# Designing a nanobody against glutamyl-tRNA amidotransferase

The target is glutamyl-tRNA amidotransferase from the Microgenomates group, possibly a single domain of it.

Target sequence: MLRQQIHDEMIAAMKAQDVKKLETVRYVWSEIKRVEIDAKHELTDEEVIELLRREVKKRQEAVVQMRAGGRLDGVEHEEAQLKIITSYLPQLMSREEIEGVVDEVIKAGQLDFGAVMREVMAKVKGKADGKMVSEIVREKLSLT

Starting nanobody, numbered sequentially along the chain: EVQLVESGGGLVQAGGSLRLSCVASGIDLSNAMLAWYRQPPGNERDWVATIEGDDIDYADSVKGRFTVSRDNAKNTLYLQMNSLEPEDTATYYCWDFSRNIWGQGTLVTVSS

Predicted starting complex, target first:
Amino acid sequence: MLRQQIHDEMIAAMKAQDVKKLETVRYVWSEIKRVEIDAKHELTDEEVIELLRREVKKRQEAVVQMRAGGRLDGVEHEEAQLKIITSYLPQLMSREEIEGVVDEVIKAGQLDFGAVMREVMAKVKGKADGKMVSEIVREKLSLT
Amino acid sequence: EVQLVESGGGLVQAGGSLRLSCVASGIDLSNAMLAWYRQPPGNERDWVATIEGDDIDYADSVKGRFTVSRDNAKNTLYLQMNSLEPEDTATYYCWDFSRNIWGQGTLVTVSS
């Protein structure tokens, strides 16, 4: 369970007095707990992955802006945090793997772009870039 | 200026109890991530427990024997230590994560 892994790694960072790792992992844990208050249940692995992917996107955008503004110390800090957060995420599916899922959904009879997208995004569970998925779906439906 | 001051250490026989206090000045403990650590003689500092808001975590070695609490009105963090064992002998420190500030420590000696 990813939720438990993150909590266990926060405790390990406490034991090691790894202040830099603790800063990032505690923040992630605090965000999980905040979302759980509103959701009124413990987050599933899929929900934790979704939270982490949003956090990665926000920080990647911040890094781009920091580089443009010449704030190299801020870049180094954000990149170190990104490395830790990304380590919890499953490896992204290859294009070929995504194509296989799209083919499965289309073979099941889904021909509507919106319906195919909804079903494919549910099956990949945050392991694929939504832009890449939509490109593949458009290609497959226009060839059908 | 931010300071953390521990007290309540002393000599106690195995099986006994002690309550440690950490009084803060210059910070508001109600919003802080606070921890207890201990340093056994001749060894490195070990994590004991952490409190942040309502979340409390304990090291496996102290679960069920130690309890962390906080009195916001007195700006004080507590560590209640029960069923003490000789292995609990250490200098105990409180720590404020946000500021990376340590107290001076209070010595607990547990005799067999």
């Amino acid at each position: 369970m990813l939720r438990q892994q993150i909590h266990d790694e926060m405790i390990a960072a406490m034991k090691a007095q790894d202040v830099k790792k603790l800063e990032t992992v505690r923040y992630v844990w605090s965000e999980i707990k905040r979302v759980e208050i509103d959701a009124k249940h413990e987050l599933t692995d899929e929900e934790v992955i979704e939270l982490l992917r949003r956090e990665v996107k926000k920080r990647q955008e911040a890094v781009v802006q920091m580089r443009a503004g010449g704030r190299l110390d801020g870049v180094e800090h954000e990149e170190a945090q990104l490395k830790i957060i990304t380590s919890y995420l499953p490896q992204l599916m290859s294009r070929e793997e995504i194509e296989g899922v799209v083919d499965e959904v289309i073979k099941a009879g889904q021909l509507d772009f919106g319906a195919v997208m909804r079903e494919v995004m549910a099956k990949v569970k945050g392991k694929a870039d939504g832009k890449m998925v939509s490109e593949i779906v458009r290609e497959k439906l226009s060839l059908t | 200026e931010v300071q953390l001051v521990e007290s309540g250490g002393g000599l106690v026989q195995a099986g006994g109890s002690l309550r440690l206090s950490c009084v803060a000045s210059g910070i508001d403990l109600s919003n802080a991530m606070l921890a207890w650590y201990r340093q056994p003689p001749g060894n490195e500092r070990d994590w004991v427990a952490t409190i942040e808001g309502d979340d409390i975590d304990y090291a496996d070695s102290v679960k069920g024997r130690f309890t962390v609490s906080r009195d916001n009105a007195k700006n004080t963090l507590y560590l209640q230590m029960n069923s003490l064992e000789p292995e609990d002998t250490a200098t105990y420190y409180c720590w404020d994560f946000s500021r990376n500030i340590w107290g001076q420590g209070t010595l607990v000696t547990v005799s067999s």

All structures and changes in binding here come from computation, not from experiment.

## Charged residues and the loops around them

What does Glu52Asp do to the binder's CDR2, where Glu52 forms a salt bridge with target Arg26? The swap is predicted to be beneficial. Asp52 keeps the bridge, and its shorter side chain may hold the charge in place with less flexibility to lose. This design becomes the parent, the best so far, on which the next round builds.

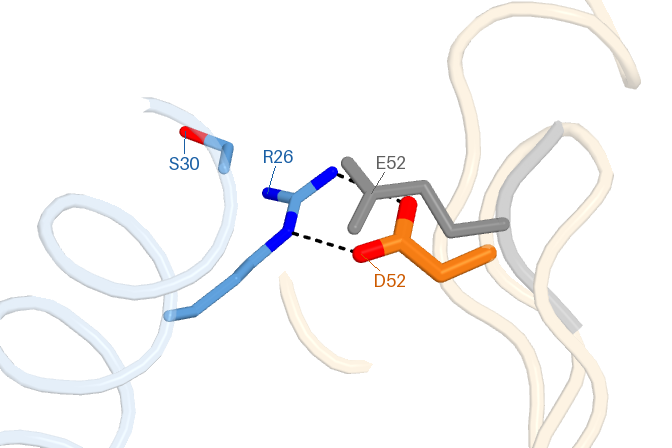
Glu52Asp is shown near Arg26 and Ser30, with the old side chain gray, the new one orange and the target's residues blue. Dashes in these pictures mark polar contacts in a single prediction; the description keeps to bonds found in a majority of the models.

How do Met33Tyr in CDR1 and Asp54Gly in CDR2 fare together? Met33 rests against target Met14, Leu22 and Arg26, while Asp54 has no lasting contact. The pair underperforms in silico and is dropped. No reliable binding arrangement emerges. A rigid ring may fit poorly where methionine could bend, though the glycine could also loosen CDR2.

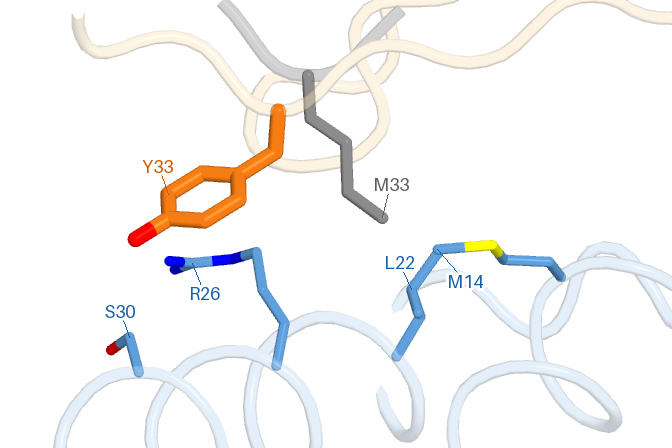
Met33Tyr is shown with target Met14, Leu22, Arg26 and Ser30.

What happens when CDR3 takes Phe97Leu and Asn100Glu? Phe97 lies against target Val19, Leu22, Glu23 and Arg26, and Asn100 only grazes Val19. The result is predicted to be neutral, so the parent stays. Leu97 retains just Leu22, but Glu100 settles against Val19, and binder Asp55 gains a hydrogen bond to target Trp29. The losses and gains may cancel.

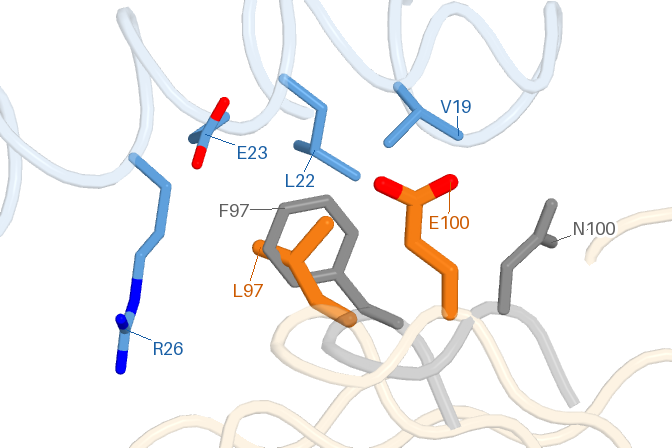
Phe97Leu and Asn100Glu are shown with target Val19, Leu22, Glu23 and Arg26.

What about Asp55Tyr in CDR2 with Ser98Gly in CDR3? Asp55 forms a salt bridge with target Lys33, and Ser98 brushes Arg26. The modelled interaction gets much weaker, and the swaps are discarded. The binder's position becomes uncertain. Tyrosine cannot supply the charge that paired with the lysine, a plausible cause, although the glycine may share the blame.

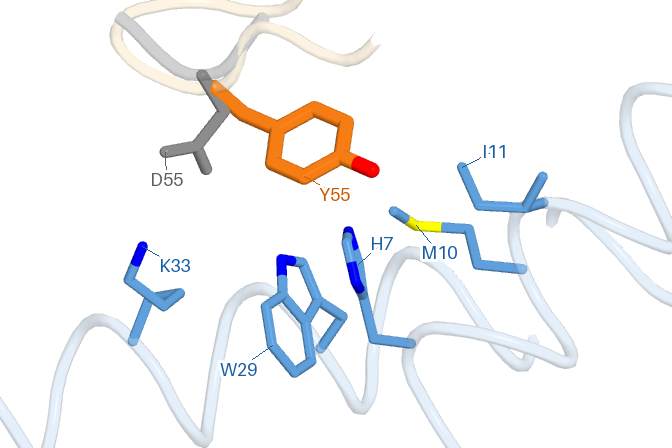
Asp55Tyr, laid onto the earlier design's pose, is shown with target His7, Met10, Ile11, Trp29 and Lys33.

## Position 50 and CDR3

How does the complex respond to Thr50Tyr and Ile56Thr in CDR2? Thr50 touches target Met14, while Ile56 makes no consistent contact. Together they are predicted to stabilize the complex, and both enter the parent. Tyr50 spreads across target Met10, Ile11 and Met14 and hydrogen bonds to His7, a bond that binder Asp57 gives up. Binder Asp55 also bonds to target Trp29. Since Thr56 stays clear of the target, the likelier contributor is tyrosine, whose ring covers a hydrophobic patch while its hydroxyl finds a polar partner.

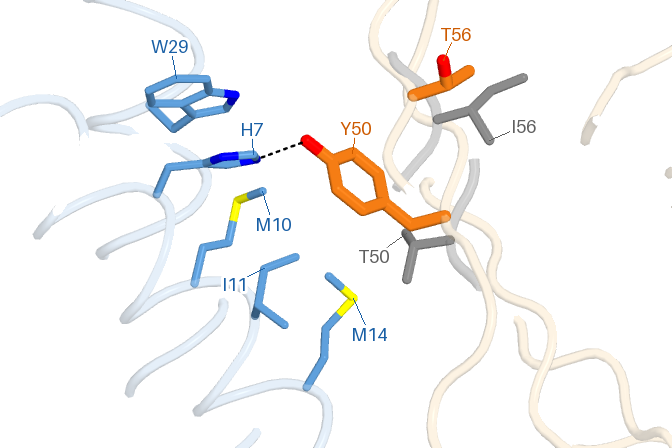
Thr50Tyr and Ile56Thr are shown with target His7, Met10, Ile11, Met14 and Trp29.

What follows from Tyr50Phe with Asn100Thr? Tyr50 has the His7 bond and the hydrophobic contacts just described, and Asn100 skims target Val19. This combination is predicted to be harmful and is not kept. Phe50 covers the same patch but cannot bond to His7, and Thr100 still only skims Val19. Although binder Asp55 picks up a bond to His7, the result suggests that the tyrosine hydroxyl matters.

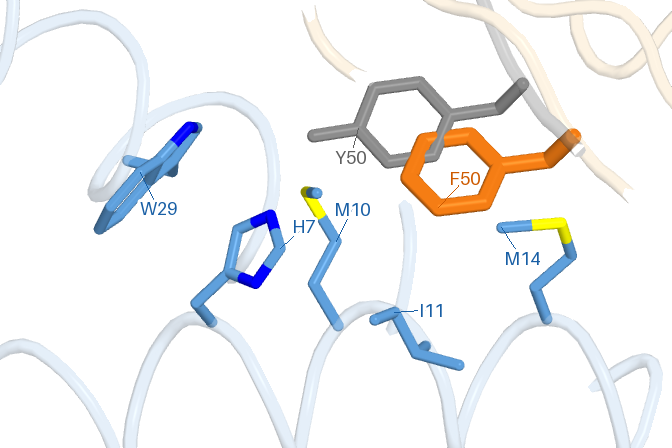
Tyr50Phe is shown with target His7, Met10, Ile11, Met14 and Trp29.

How do Tyr50Val and Phe97Trp compare with the parent? They replace the ring beside target His7 and Met14 and the ring spanning target Val19, Leu22, Glu23 and Arg26. The variant underperforms badly in silico and is set aside. It has no dependable placement on the target. Valine lacks tyrosine's reach and hydroxyl, and tryptophan may crowd its site, but their effects cannot be separated.

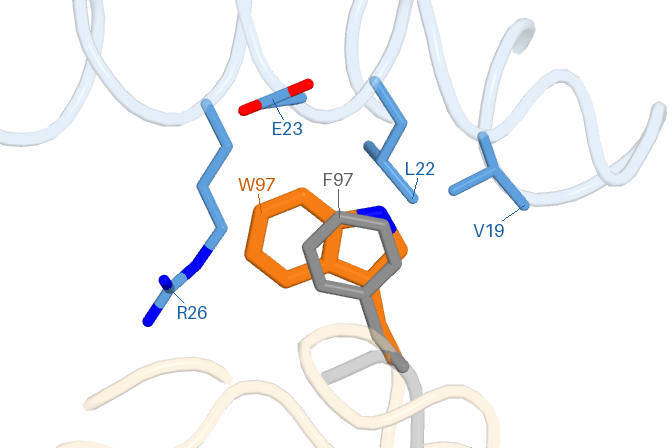
Phe97Trp is shown with target Val19, Leu22, Glu23 and Arg26.

What if CDR3 receives Phe97Asn and Asn100Asp? Phe97 again starts against target Val19, Leu22, Glu23 and Arg26, with Asn100 at the edge of Val19. The pair is predicted to be strongly deleterious, leaving the parent unchanged. Asn97 merely grazes Leu22 and Arg26, and Asp100 has no regular partner. A short polar side chain probably leaves the surface around Leu22 poorly covered.

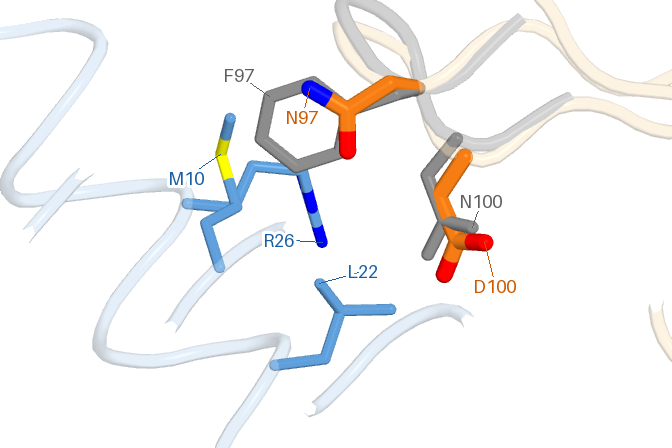
Phe97Asn and Asn100Asp are shown with target Met10, Leu22 and Arg26, the old binder laid onto the new pose.

## CDR1 and CDR2

What does Leu29Phe do in CDR1, where Leu29 has no sustained contact with the target? It is predicted to be harmless but brings no clear gain, so it is not adopted. Phe29 also stays off the target, which probably explains the indifference.

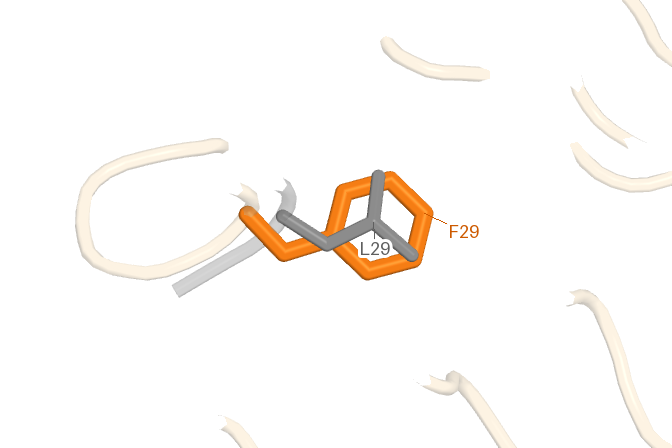
Leu29Phe is shown with no target residue close enough to draw.

And Asn31Gly with Asp55Trp? Binder Asn31 lightly touches target Arg26, while Asp55 hydrogen bonds to Trp29 and pairs with Lys33. The modelled interaction gets weaker, and the parent stands. Gly31 makes a backbone hydrogen bond to Arg26, but Trp55 only leans on Lys33. Losing the aspartate's polar links seems the likelier cause, in keeping with the Asp55Tyr round.

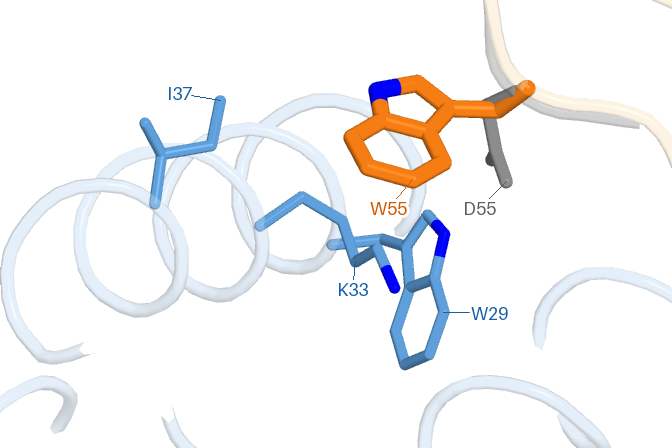
Asp55Trp is shown with target Trp29, Lys33 and Ile37.

What comes of Met33Trp with Tyr50Ile? Met33 now contacts target Met10, Met14, Leu22 and Arg26, and Tyr50 shares Met10 and Met14 while bonding to His7. These swaps are predicted to destabilize the complex severely, and neither is retained. The model finds no convincing fit. Tryptophan may be too bulky here, and isoleucine cannot make the His7 bond, so either could be responsible.

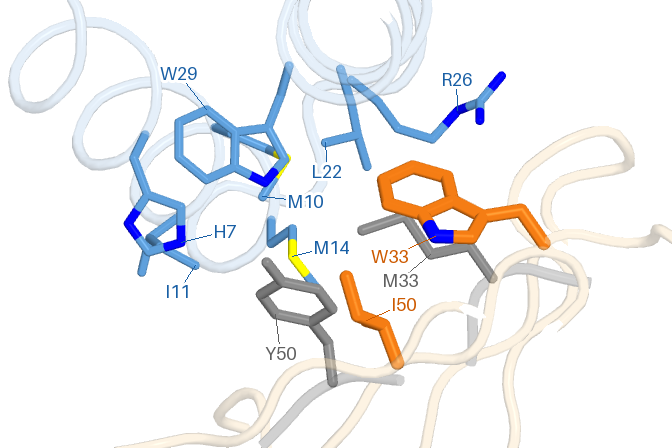
Met33Trp and Tyr50Ile are shown with target His7, Met10, Ile11, Met14, Leu22, Arg26 and Trp29.

## Around target Arg26

How do Met33Leu and Phe97Lys fare, given that both old residues touch target Leu22 and Arg26? This design outperforms the parent in silico and replaces it. Leu33 keeps only Arg26, and binder Tyr50 loses target Ile11. Lys97 lies along Leu22 and Glu23, probably using its hydrocarbon stem, but brings a positive charge close to Arg26. With less packing and a possible repulsion, the contacts do not explain the gain, and neither swap can be credited alone.

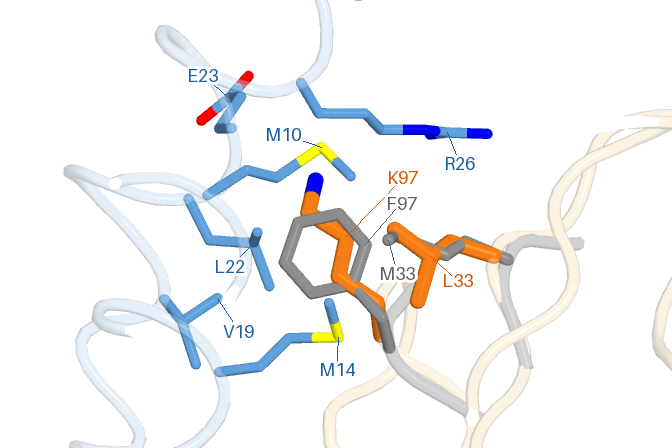
Phe97Lys and Met33Leu are shown with target Met10, Met14, Val19, Leu22, Glu23 and Arg26.

What is the effect of Asn31Gly with Asp57Tyr? In this parent, Asn31 has a backbone hydrogen bond to target Arg26, and Asp57 sits against His7 and Ile11. The pair is predicted to be very harmful and is rejected. No trustworthy structure of the complex results. Glycine made that backbone bond in an earlier round, so suspicion leans toward Tyr57, which could crowd the area beside binder Tyr50.

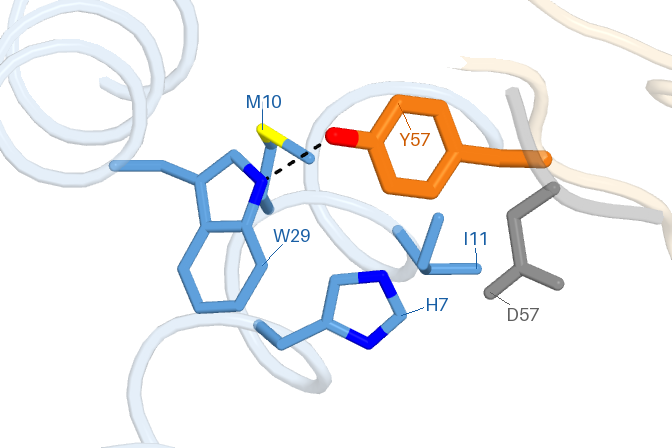
Asp57Tyr is shown with target His7, Met10, Ile11 and Trp29.

What happens when Asp52Glu and Thr56Ile restore the starting residues at these CDR2 positions? Asp52 pairs with target Arg26, and Thr56 has no stable contact. The modelled interaction becomes far weaker, so the parent is kept. The binder's placement is unresolved. This agrees with the earlier preference for aspartate, but the starting design accommodated both residues, so the size of the loss probably depends on their changed surroundings.

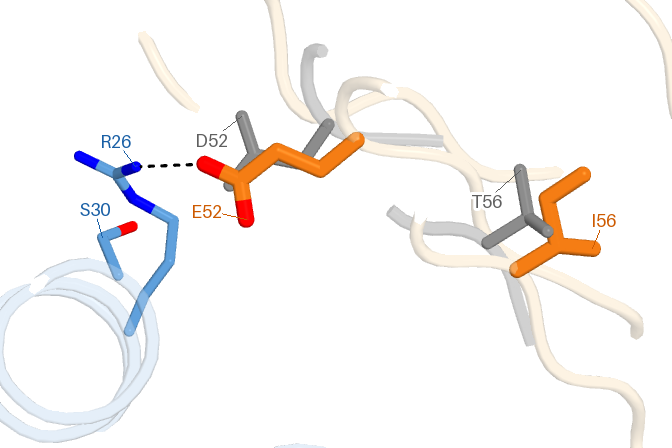
Asp52Glu and Thr56Ile are shown with target Arg26 and Ser30.

How does CDR1 respond to Leu29Phe with Leu33Phe? Leu29 is away from the target, while Leu33 presses against its Arg26. The variant is predicted to be deleterious and goes no further. Phe29 remains out of contact and Phe33 adds target Met14, but hydrogen bonds from binder Asn31 to Arg26 and binder Tyr37 to target Gln17 disappear. Leu29Phe was neutral in an earlier parent, so the ring at 33 is the likelier culprit, perhaps by displacing its neighbours.

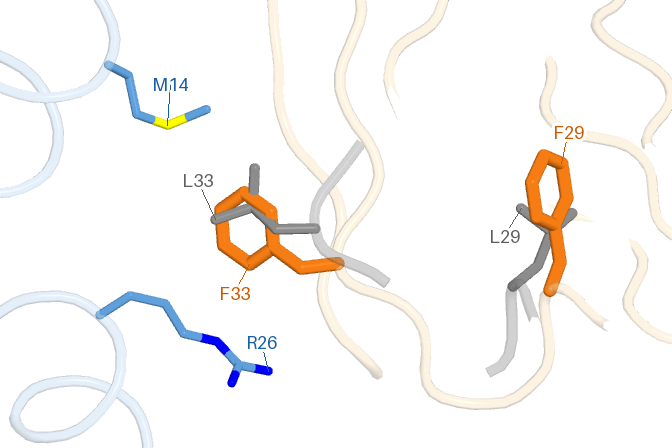
Leu33Phe and Leu29Phe are shown with target Met14 and Arg26.

What about Ala32Lys in CDR1 with Lys97Leu in CDR3? Ala32 brushes target Arg26, and Lys97 contacts Leu22 and Glu23 with its charge near Arg26. The combination is predicted to be helpful and becomes the parent. Leu97 keeps the Leu22 and Glu23 contacts without the like charge, while Lys32 only brushes Arg26. Relief of repulsion is a reasonable explanation, though Lys32 may also contribute.

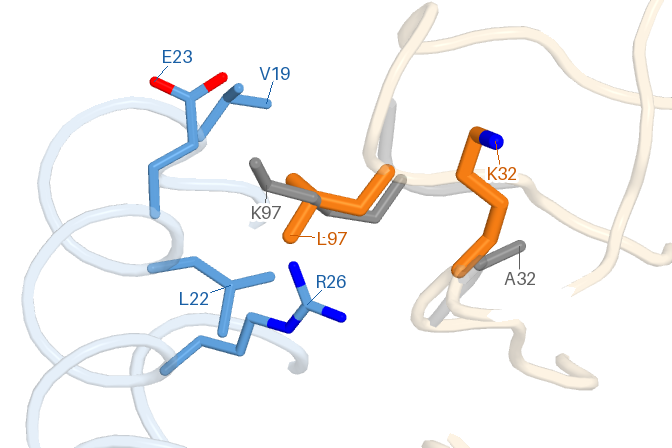
Lys97Leu and Ala32Lys are shown with target Val19, Leu22, Glu23 and Arg26.

What does Lys32Asn do alone, given that Lys32 scarcely reaches target Arg26? It is predicted to destabilize the complex greatly and is not carried forward. Asn32 has no persistent contact, and the binder shifts. Its Asn31 and Leu33 lose Arg26, its Tyr37 loses a hydrogen bond to the backbone of target Met14, and its Asp52 and Asp57 take up target His7 and Lys15, respectively. Lysine's slight contact cannot explain this. Since alanine was also tolerated, asparagine may disturb the shape of CDR1.

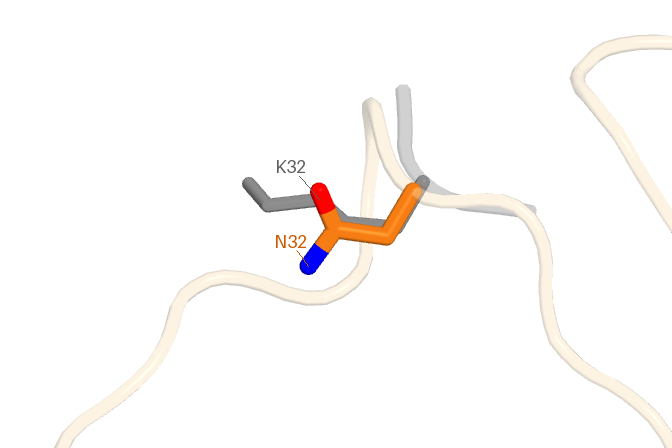
Lys32Asn is shown with the old binder laid onto the new pose and no target residue close enough to draw.

## What this target wants

The best design carries Ala32Lys, Met33Leu, Thr50Tyr, Glu52Asp, Ile56Thr and Phe97Leu. It far outperforms the starting nanobody in silico, and its interface is modelled with confidence.

Its sequence is: EVQLVESGGGLVQAGGSLRLSCVASGIDLSNKLLAWYRQPPGNERDWVAYIDGDDTDYADSVKGRFTVSRDNAKNTLYLQMNSLEPEDTATYYCWDLSRNIWGQGTLVTVSS

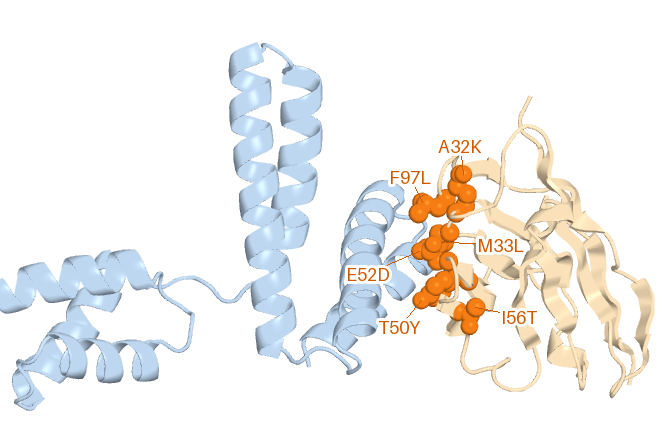
The whole final complex is shown with the target pale blue, the binder pale orange and the side chains that differ from the start as orange spheres.

The predictions favor a binder that covers the target's hydrophobic helical surface and meets the polar groups around it. Tyrosine suits binder position 50, lying on target Met10 and Met14 while bonding to His7. Target Arg26 is served by a salt bridge from Asp52, a backbone hydrogen bond from Asn31 and packing from Leu33. At binder position 97, leucine covers target Leu22 and Glu23 without adding charge, although phenylalanine and lysine are also accommodated. Binder Asp55 bonds to target Trp29, and Asp57 rests on His7.

The binder's Tyr37, Trp47, Trp95 and Trp102 were never varied, but together they contact target Ile11, Met14, Lys15, Gln17 and Leu22, so the framework carries part of the interface.

The predictions disfavor aromatic rings at binder positions 33, 55 and 57, phenylalanine, valine or isoleucine at 50, tryptophan or asparagine at 97, and asparagine at 32. Apart from asparagine at 32, these warnings come from paired swaps, so each is provisional.